Researcher: The surface in question is a patch of strands on SsrA-binding protein from Chlorobium chlorochromatii, bordered by loops and a helix. A 66-residue minibinder covers it.

The target sequence: MSKQPQQRYAEAIVNRKARHEFEIIETFVAGIQLAGSEVKSVRLGQASLNESFAIILRNEVWLENMQITPYKHNRMEVLEAKRSRKLLLHKKEIAKLQAKVSEKGLTLVPLKAFFTPHGLLKIELAIARGKKLYDKRETLKNRENQRHLDQLRKQYS

The starting binder: EKERDDEEQERLKLAIRKHKDYFSANQLRILFQIAQNSTDRADFERKLGKSDDAEMRRKMEAVLAQ

Predicted structure:
């Protein structure tokens, strides 16, 4: 039975909303290109995958909107917190992702970021389909209906 | 041609990324998705015009006017 010897059991950073917003079709494990200061922040849990997604640009996969809190001894830029970051995948995997994202309704979302036993940071990247379309439509519909009802109340009061 | 369409897609994606601070995360994901599924700029503008998000449309149209 393995024991918990060290910080190698740091909890994964989970994209909590992804499974609520998307149907997960297929997953891949990708590396991610980070600066050393960013790795330190991720080890401290000072990062978020909330509302992040990946795109394909110039035959590379880029993780957009991942937030990594600037390490406190590096005060260079706030914009580096959400900078675009390259995901590291084999060429065959990139080609498959390119084919899949061309299908209607499919997008790339990260599910979690985790460290391997060797200390490498990996991203579980998913091909996903949005469930959010009908939830978002109902929210917007309800908001529009409420505004319409408010207008009618003014007319008749 | 296919190669020209890929170049226009790339320009659209780079423009979206350059101005990412103008948009919410959901708006960015949708814009990149539209760009990925568009054959050229005219197709992108047509699909953008059908979006329910008027704020996103206005902001992206301003980006494209540059």
């Amino acid at each position: 039975m393995s024991k918990q010897p060290q910080q190698r059991y740091a909890e994964a950073i989970v994209n909590r909303k992804a499974r609520h917003e998307f149907e997960i079709i297929e997953t891949f494990v990708a590396g991610i290109q980070l600066a050393g200061s960013e790795v330190k922040s991720v080890r401290l849990g000072q990062a978020s995958l909330n509302e992040s997604f990946a795109i394909i640009l110039r035959n590379e996969v880029w993780l957009e909107n991942m937030q990594i809190t600037p390490y406190k001894h590096n005060r260079m830029e706030v914009l580096e917190a959400k900078r675009s970051r390259k995901l590291l995948l084999h060429k065959k995997e990139i080609a498959k992702l390119q084919a899949k994202v061309s299908e209607k309704g499919l997008t790339l979302v990260p599910l979690k970021a985790f460290f391997t036993p060797h200390g490498l940071l990996k991203i579980e990247l998913a091909i996903a389909r949005g469930k959010k379309l009908y939830d978002k439509r109902e929210t917007l519909k309800n908001r529009e209906n409420q505004r319409h009802l408010d207008q009618l109340r003014k007319q008749y009061s | 041609e296919k190669e020209r369409d890929d170049e226009e897609q790339e320009r659209l994606k780079l423009a979206i990324r350059k101005h990412k601070d103008y948009f919410s995360a959901n708006q960015l994901r949708i814009l990149f998705q539209i760009a990925q599924n568009s054959t050229d700029r005219a197709d992108f503008e047509r699909k953008l015009g059908k979006s329910d998000d008027a704020e996103m449309r206005r902001k992206m149209e301003a980006v494209l006017a540059q």

Modeller: All structures and outcomes here are computed, reflecting predicted interface quality without experimental support.

Researcher: The first trial combines K13I, Q33Y and K47Y. Does the binder become less sticky?

Modeller: Yes, it is predicted to be less sticky. In helix 1, I13 still rests against target L57 but cannot hydrogen-bond to the I56 backbone. In helix 2, Y33 gains bonds to target G105 and R137, while Y47 in helix 3 only grazes the surface. The lost bond may matter, but no substitution is isolated.

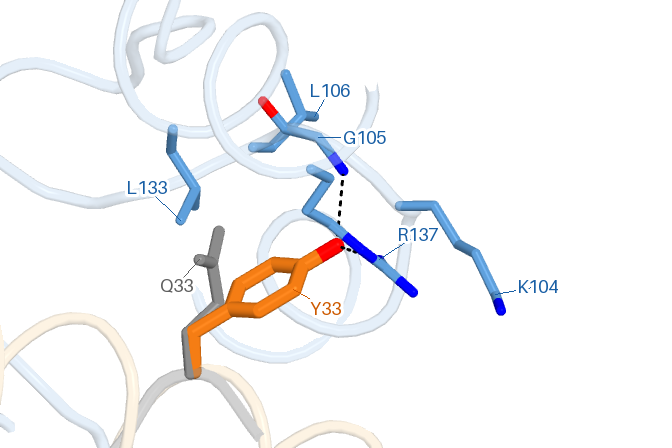
Q33Y near target G105, L133 and R137, with the old binder laid onto the new pose, the old side chain gray, the new orange and target residues blue. These views use one predicted model apiece and draw its polar contacts as dashes; the text goes by what most predictions agree on, which may be fewer bonds.

Researcher: True or false: E10W would impair recognition of the target?

Modeller: False; predicted recognition stays about steady. Tryptophan lies against target L57 and R58 as glutamate does, so the larger ring apparently adds little. E10 stays.

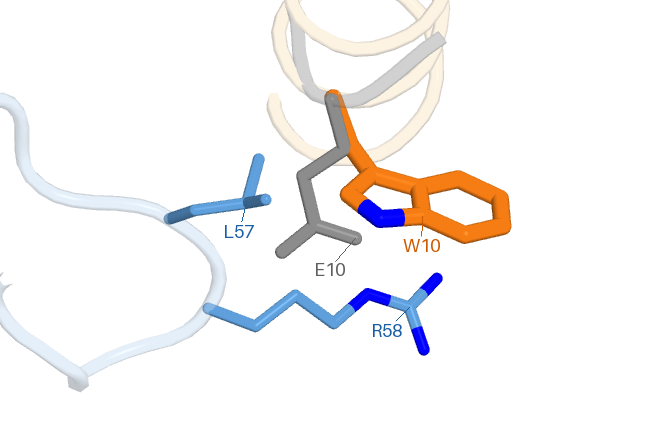
E10W beside target L57 and R58.

Researcher: Do R17W, K20E and L28W improve on the working design?

Modeller: No, they are a large predicted step backward. Originally, binder R17 forms a salt bridge with target E64, binder K20 bonds to the target K82 backbone, and binder L28 meets target F53. The variant cannot be placed reliably, so its contacts are unknown.

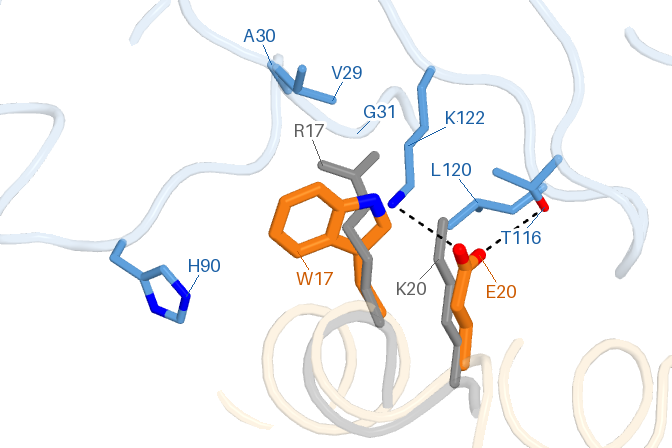
R17W and K20E near target V29, H90 and L120, with the old binder laid onto the new pose.

Researcher: Do K13Y, R17F and Q36L render the binder less effective?

Modeller: Yes, far less effective in the prediction. F17 only brushes target E64 and S84, giving up arginine's salt bridge and hydrogen bond. Y13 bonds to those residues instead, L36 meets target I55 rather than V101, and the binder shifts. A neutral tyrosine may be a poor replacement for the charge pair.

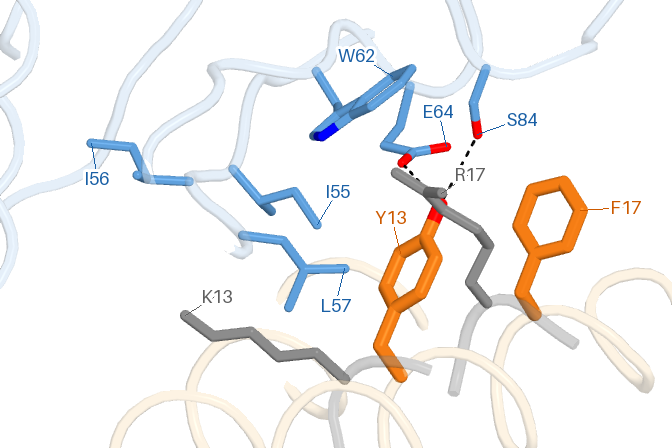
K13Y and R17F near target L57, E64 and S84.

Researcher: Do E10Q, K20W and D52S represent an improvement?

Modeller: No, a predicted regression. Q10 adds a bond to the target R58 backbone, but W20 merely leans on target K82, where lysine donates a hydrogen bond. Binder loop position 52 remains out of steady contact. Losing the lysine plausibly outweighs the gain.

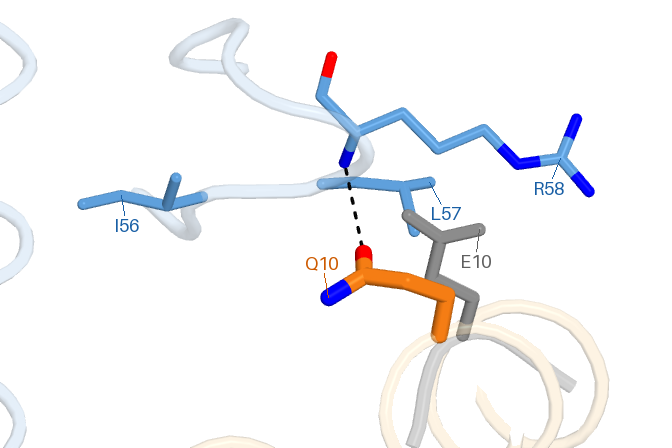
E10Q beside target I56, L57 and R58.

Researcher: What consequence do R29E, Q33N and D52Y have?

Modeller: Predicted binding becomes much weaker. In helix 2, position 29 keeps target F53 but loses F22. N33 bonds to the target L106 backbone and Y52 reaches target L140. A shorter, acidic side chain may suit the aromatic patch poorly, though the three effects are entangled.

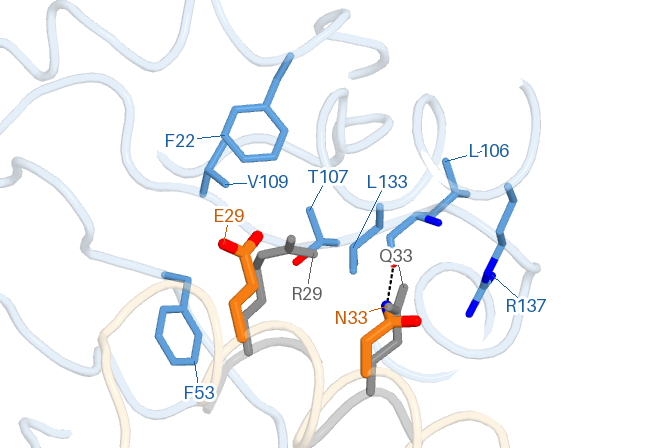
R29E and Q33N near target F22, F53, L106 and L133.

Researcher: With R29A alone, is the binder less sticky?

Modeller: Yes, it is modelled as far less sticky. Alanine touches target F53 but cannot reach F22, and binder D21 sits near the like-charged target E80. Arginine's long chain probably provides useful cover for the aromatic surface.

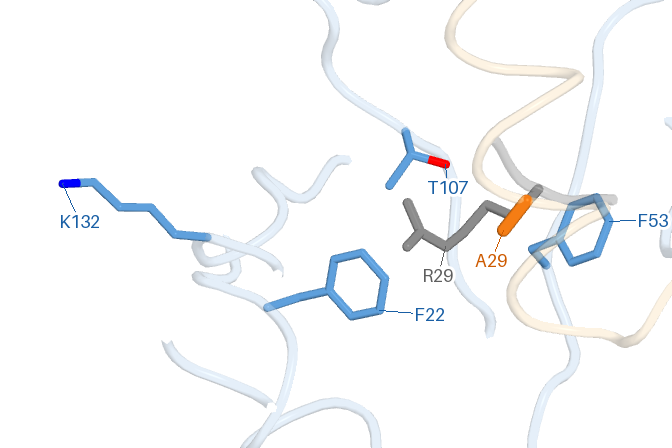
R29A near target F22 and F53.

Researcher: Q36W with D52Y would impair recognition: true or false?

Modeller: True, predicted recognition is greatly impaired. W36 keeps glutamine's contact with target V101 and adds I56 and a bond to S102. Y52 reaches target D135, L140 and R143. Binder L14 loses target L57, but the contacts don't explain so large a drop.

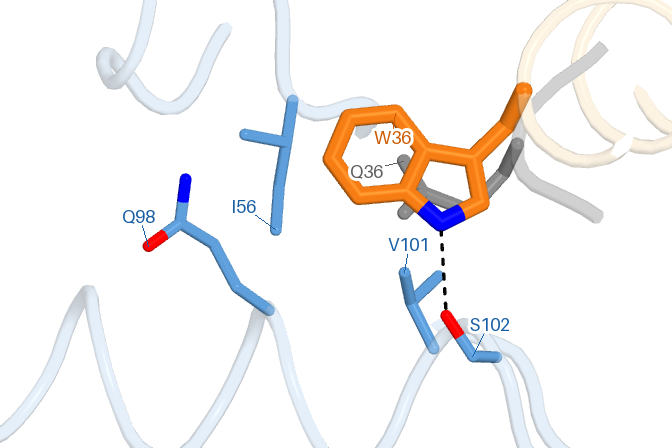
Q36W among target I56, Q98, V101 and S102.

Researcher: Are R17T and F32N an improvement on the working design?

Modeller: No, a large step backward by the prediction. Threonine loses arginine's hold on target W62, E64 and S84, while N32 keeps target I55 but loses F53. Removing both a salt bridge and aromatic packing probably loosens both helices.

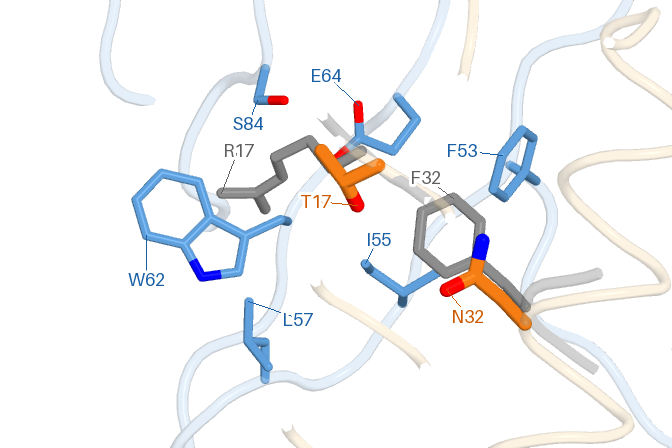
R17T and F32N near target F53, I55, W62 and E64.

Researcher: Do D6Q, E10D and Q33K make the binder less effective?

Modeller: No, it is predicted to be more effective, and this becomes the working design. Where Q33 only skims the target, K33 hydrogen-bonds to the backbone of target V101 and L106, a natural role for an amine facing carbonyl oxygens. D10 keeps its packing and adds a bond to the target R58 backbone, while Q6 has no steady partner here. Either set of new bonds could contribute.

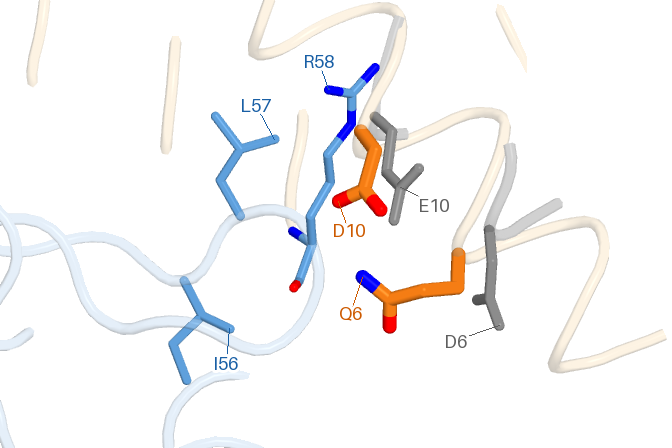
E10D and D6Q with target I56, L57 and R58.

Researcher: Do K13F, R29L and K33R improve binding?

Modeller: No, they give a large computed regression. F13 loses the bond to target I56, the binder shifts, and its D10 leaves target L57 and R58. R33 preserves both backbone bonds and L29 still meets target F53. The missing lysine at 13 or leucine's branched shape might be responsible.

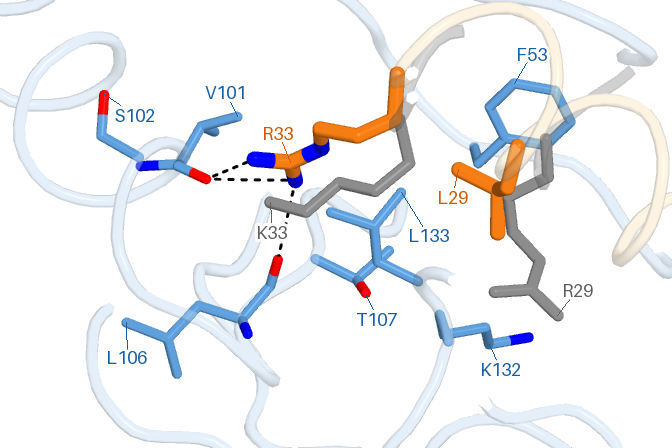
K33R and R29L near target F53, V101 and L106.

Researcher: What do K20S, R29W and F32N do to binding?

Modeller: It is expected to become much weaker. Serine loses the working design's salt bridge to target E80 and bond to K82, and the binder moves. W29 covers target F22, F53 and V109, and N32 still touches target F53 and I55, though a small amide probably suits those hydrophobic residues less than a ring.

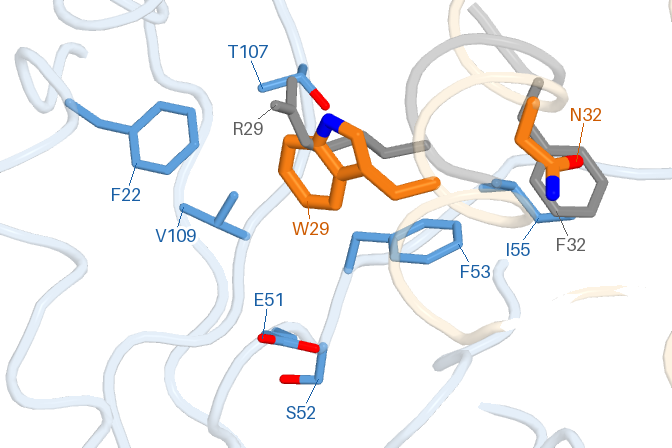
R29W and F32N near target F22, F53, I55 and V109.

Researcher: Does R17Y leave the binder less sticky?

Modeller: Yes, far less sticky in the model, with no dependable placement. This isolates position 17: tyrosine presumably cannot reproduce arginine's charge pairing with target E64 while also lying against W62 and bonding to S84.

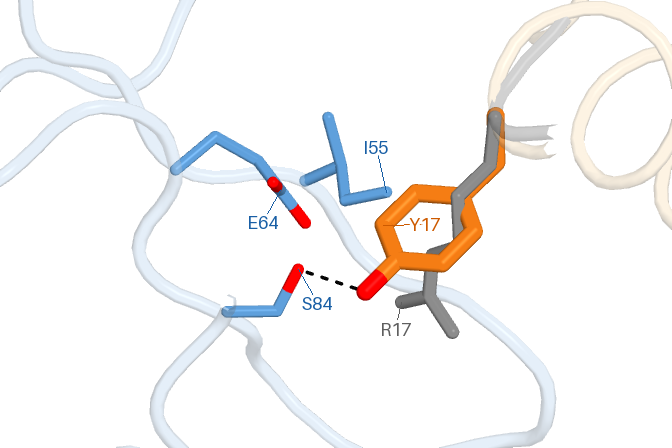
R17Y near target I55, E64 and S84, with the old binder laid onto the new pose.

Researcher: True or false: E7R with N26K would impair recognition?

Modeller: False; predicted recognition improves slightly, and both are kept. Neither position, in helices 1 and 2 respectively, has a steady target partner before or after, so contacts don't explain the gain.

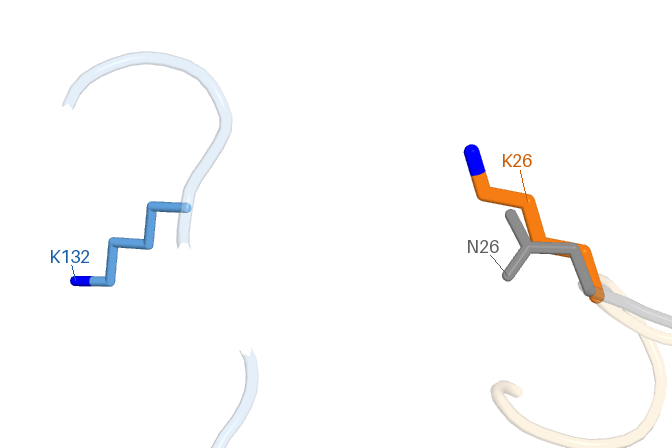
N26K with target K132.

Researcher: Is E1S an improvement on the working design?

Modeller: Yes, a slight predicted improvement, and it is carried forward. Neither residue at this end of the binder engages the target, leaving the reason unclear.

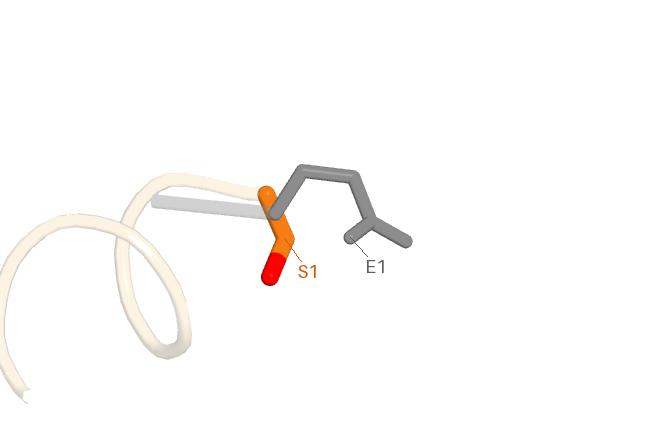
E1S, with no target residue close enough to draw.

Researcher: Do R17K and N37F render the binder less effective?

Modeller: Yes, it is computed to be less effective. K17 keeps the charge and the contact with target W62, but loses E64 and S84. F37 settles against target S102, which asparagine only grazes. Charge alone seems insufficient at 17, where arginine's longer, forked end can serve several partners, although F37 may share the blame.

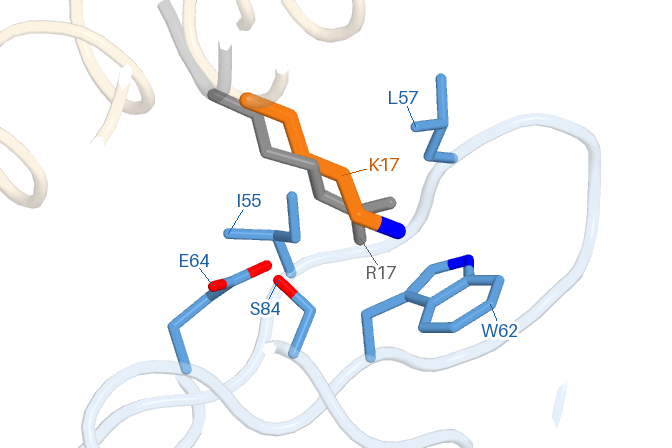
R17K near target W62, E64 and S84.

Researcher: Does R29M represent an improvement?

Modeller: No, predicted binding is about the same, so R29 stays. Methionine lies against target F22 and F53, while arginine in the working design touches F53. Given the alanine result, a long, flexible chain seems to matter more than charge.

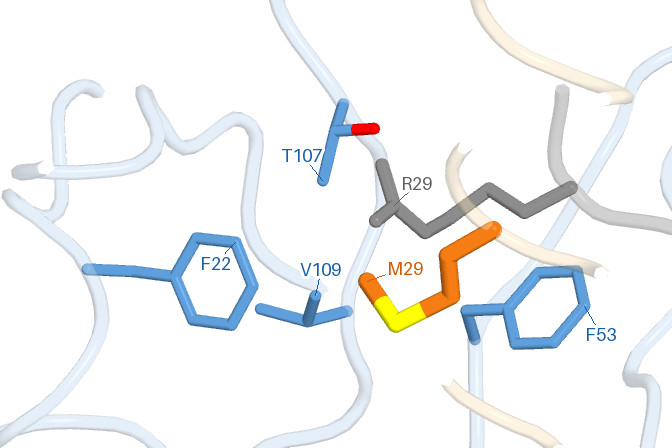
R29M near target F22 and F53.

Researcher: Which design ranks highest overall?

Modeller: The one carrying E1S, D6Q, E7R, N26K, E10D and Q33K. It is predicted to bind far better than the start, with a confidently modelled interface in which Q6 also bonds to target N59.

Its sequence: SKERDQREQDRLKLAIRKHKDYFSAKQLRILFKIAQNSTDRADFERKLGKSDDAEMRRKMEAVLAQ

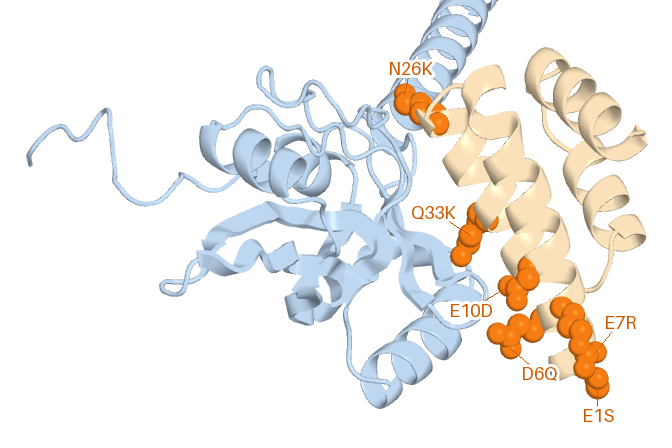
The final complex, with the target pale blue, the binder pale orange and side chains that differ from the start as orange spheres.

Researcher: What does this target want from a binder?

Modeller: On helix 1, the predictions favor arginine at 17, facing target W62, E64 and S84. They also favor lysines at 13 and 20 for the target's I56 and K82 backbones, and D10 beside target R58, though that evidence comes from combined substitutions.

On helix 2, they favor a long, flexible arginine or methionine at 29 over target F53. Less directly, they support hydrophobic L28 and F32 on the same patch, and K33 bonding to the backbone of target V101 and L106.

They disfavor replacing R17, trimming position 29 to alanine, and trading polar bonds for aromatic bulk. Extra contacts alone do not ensure better predicted binding.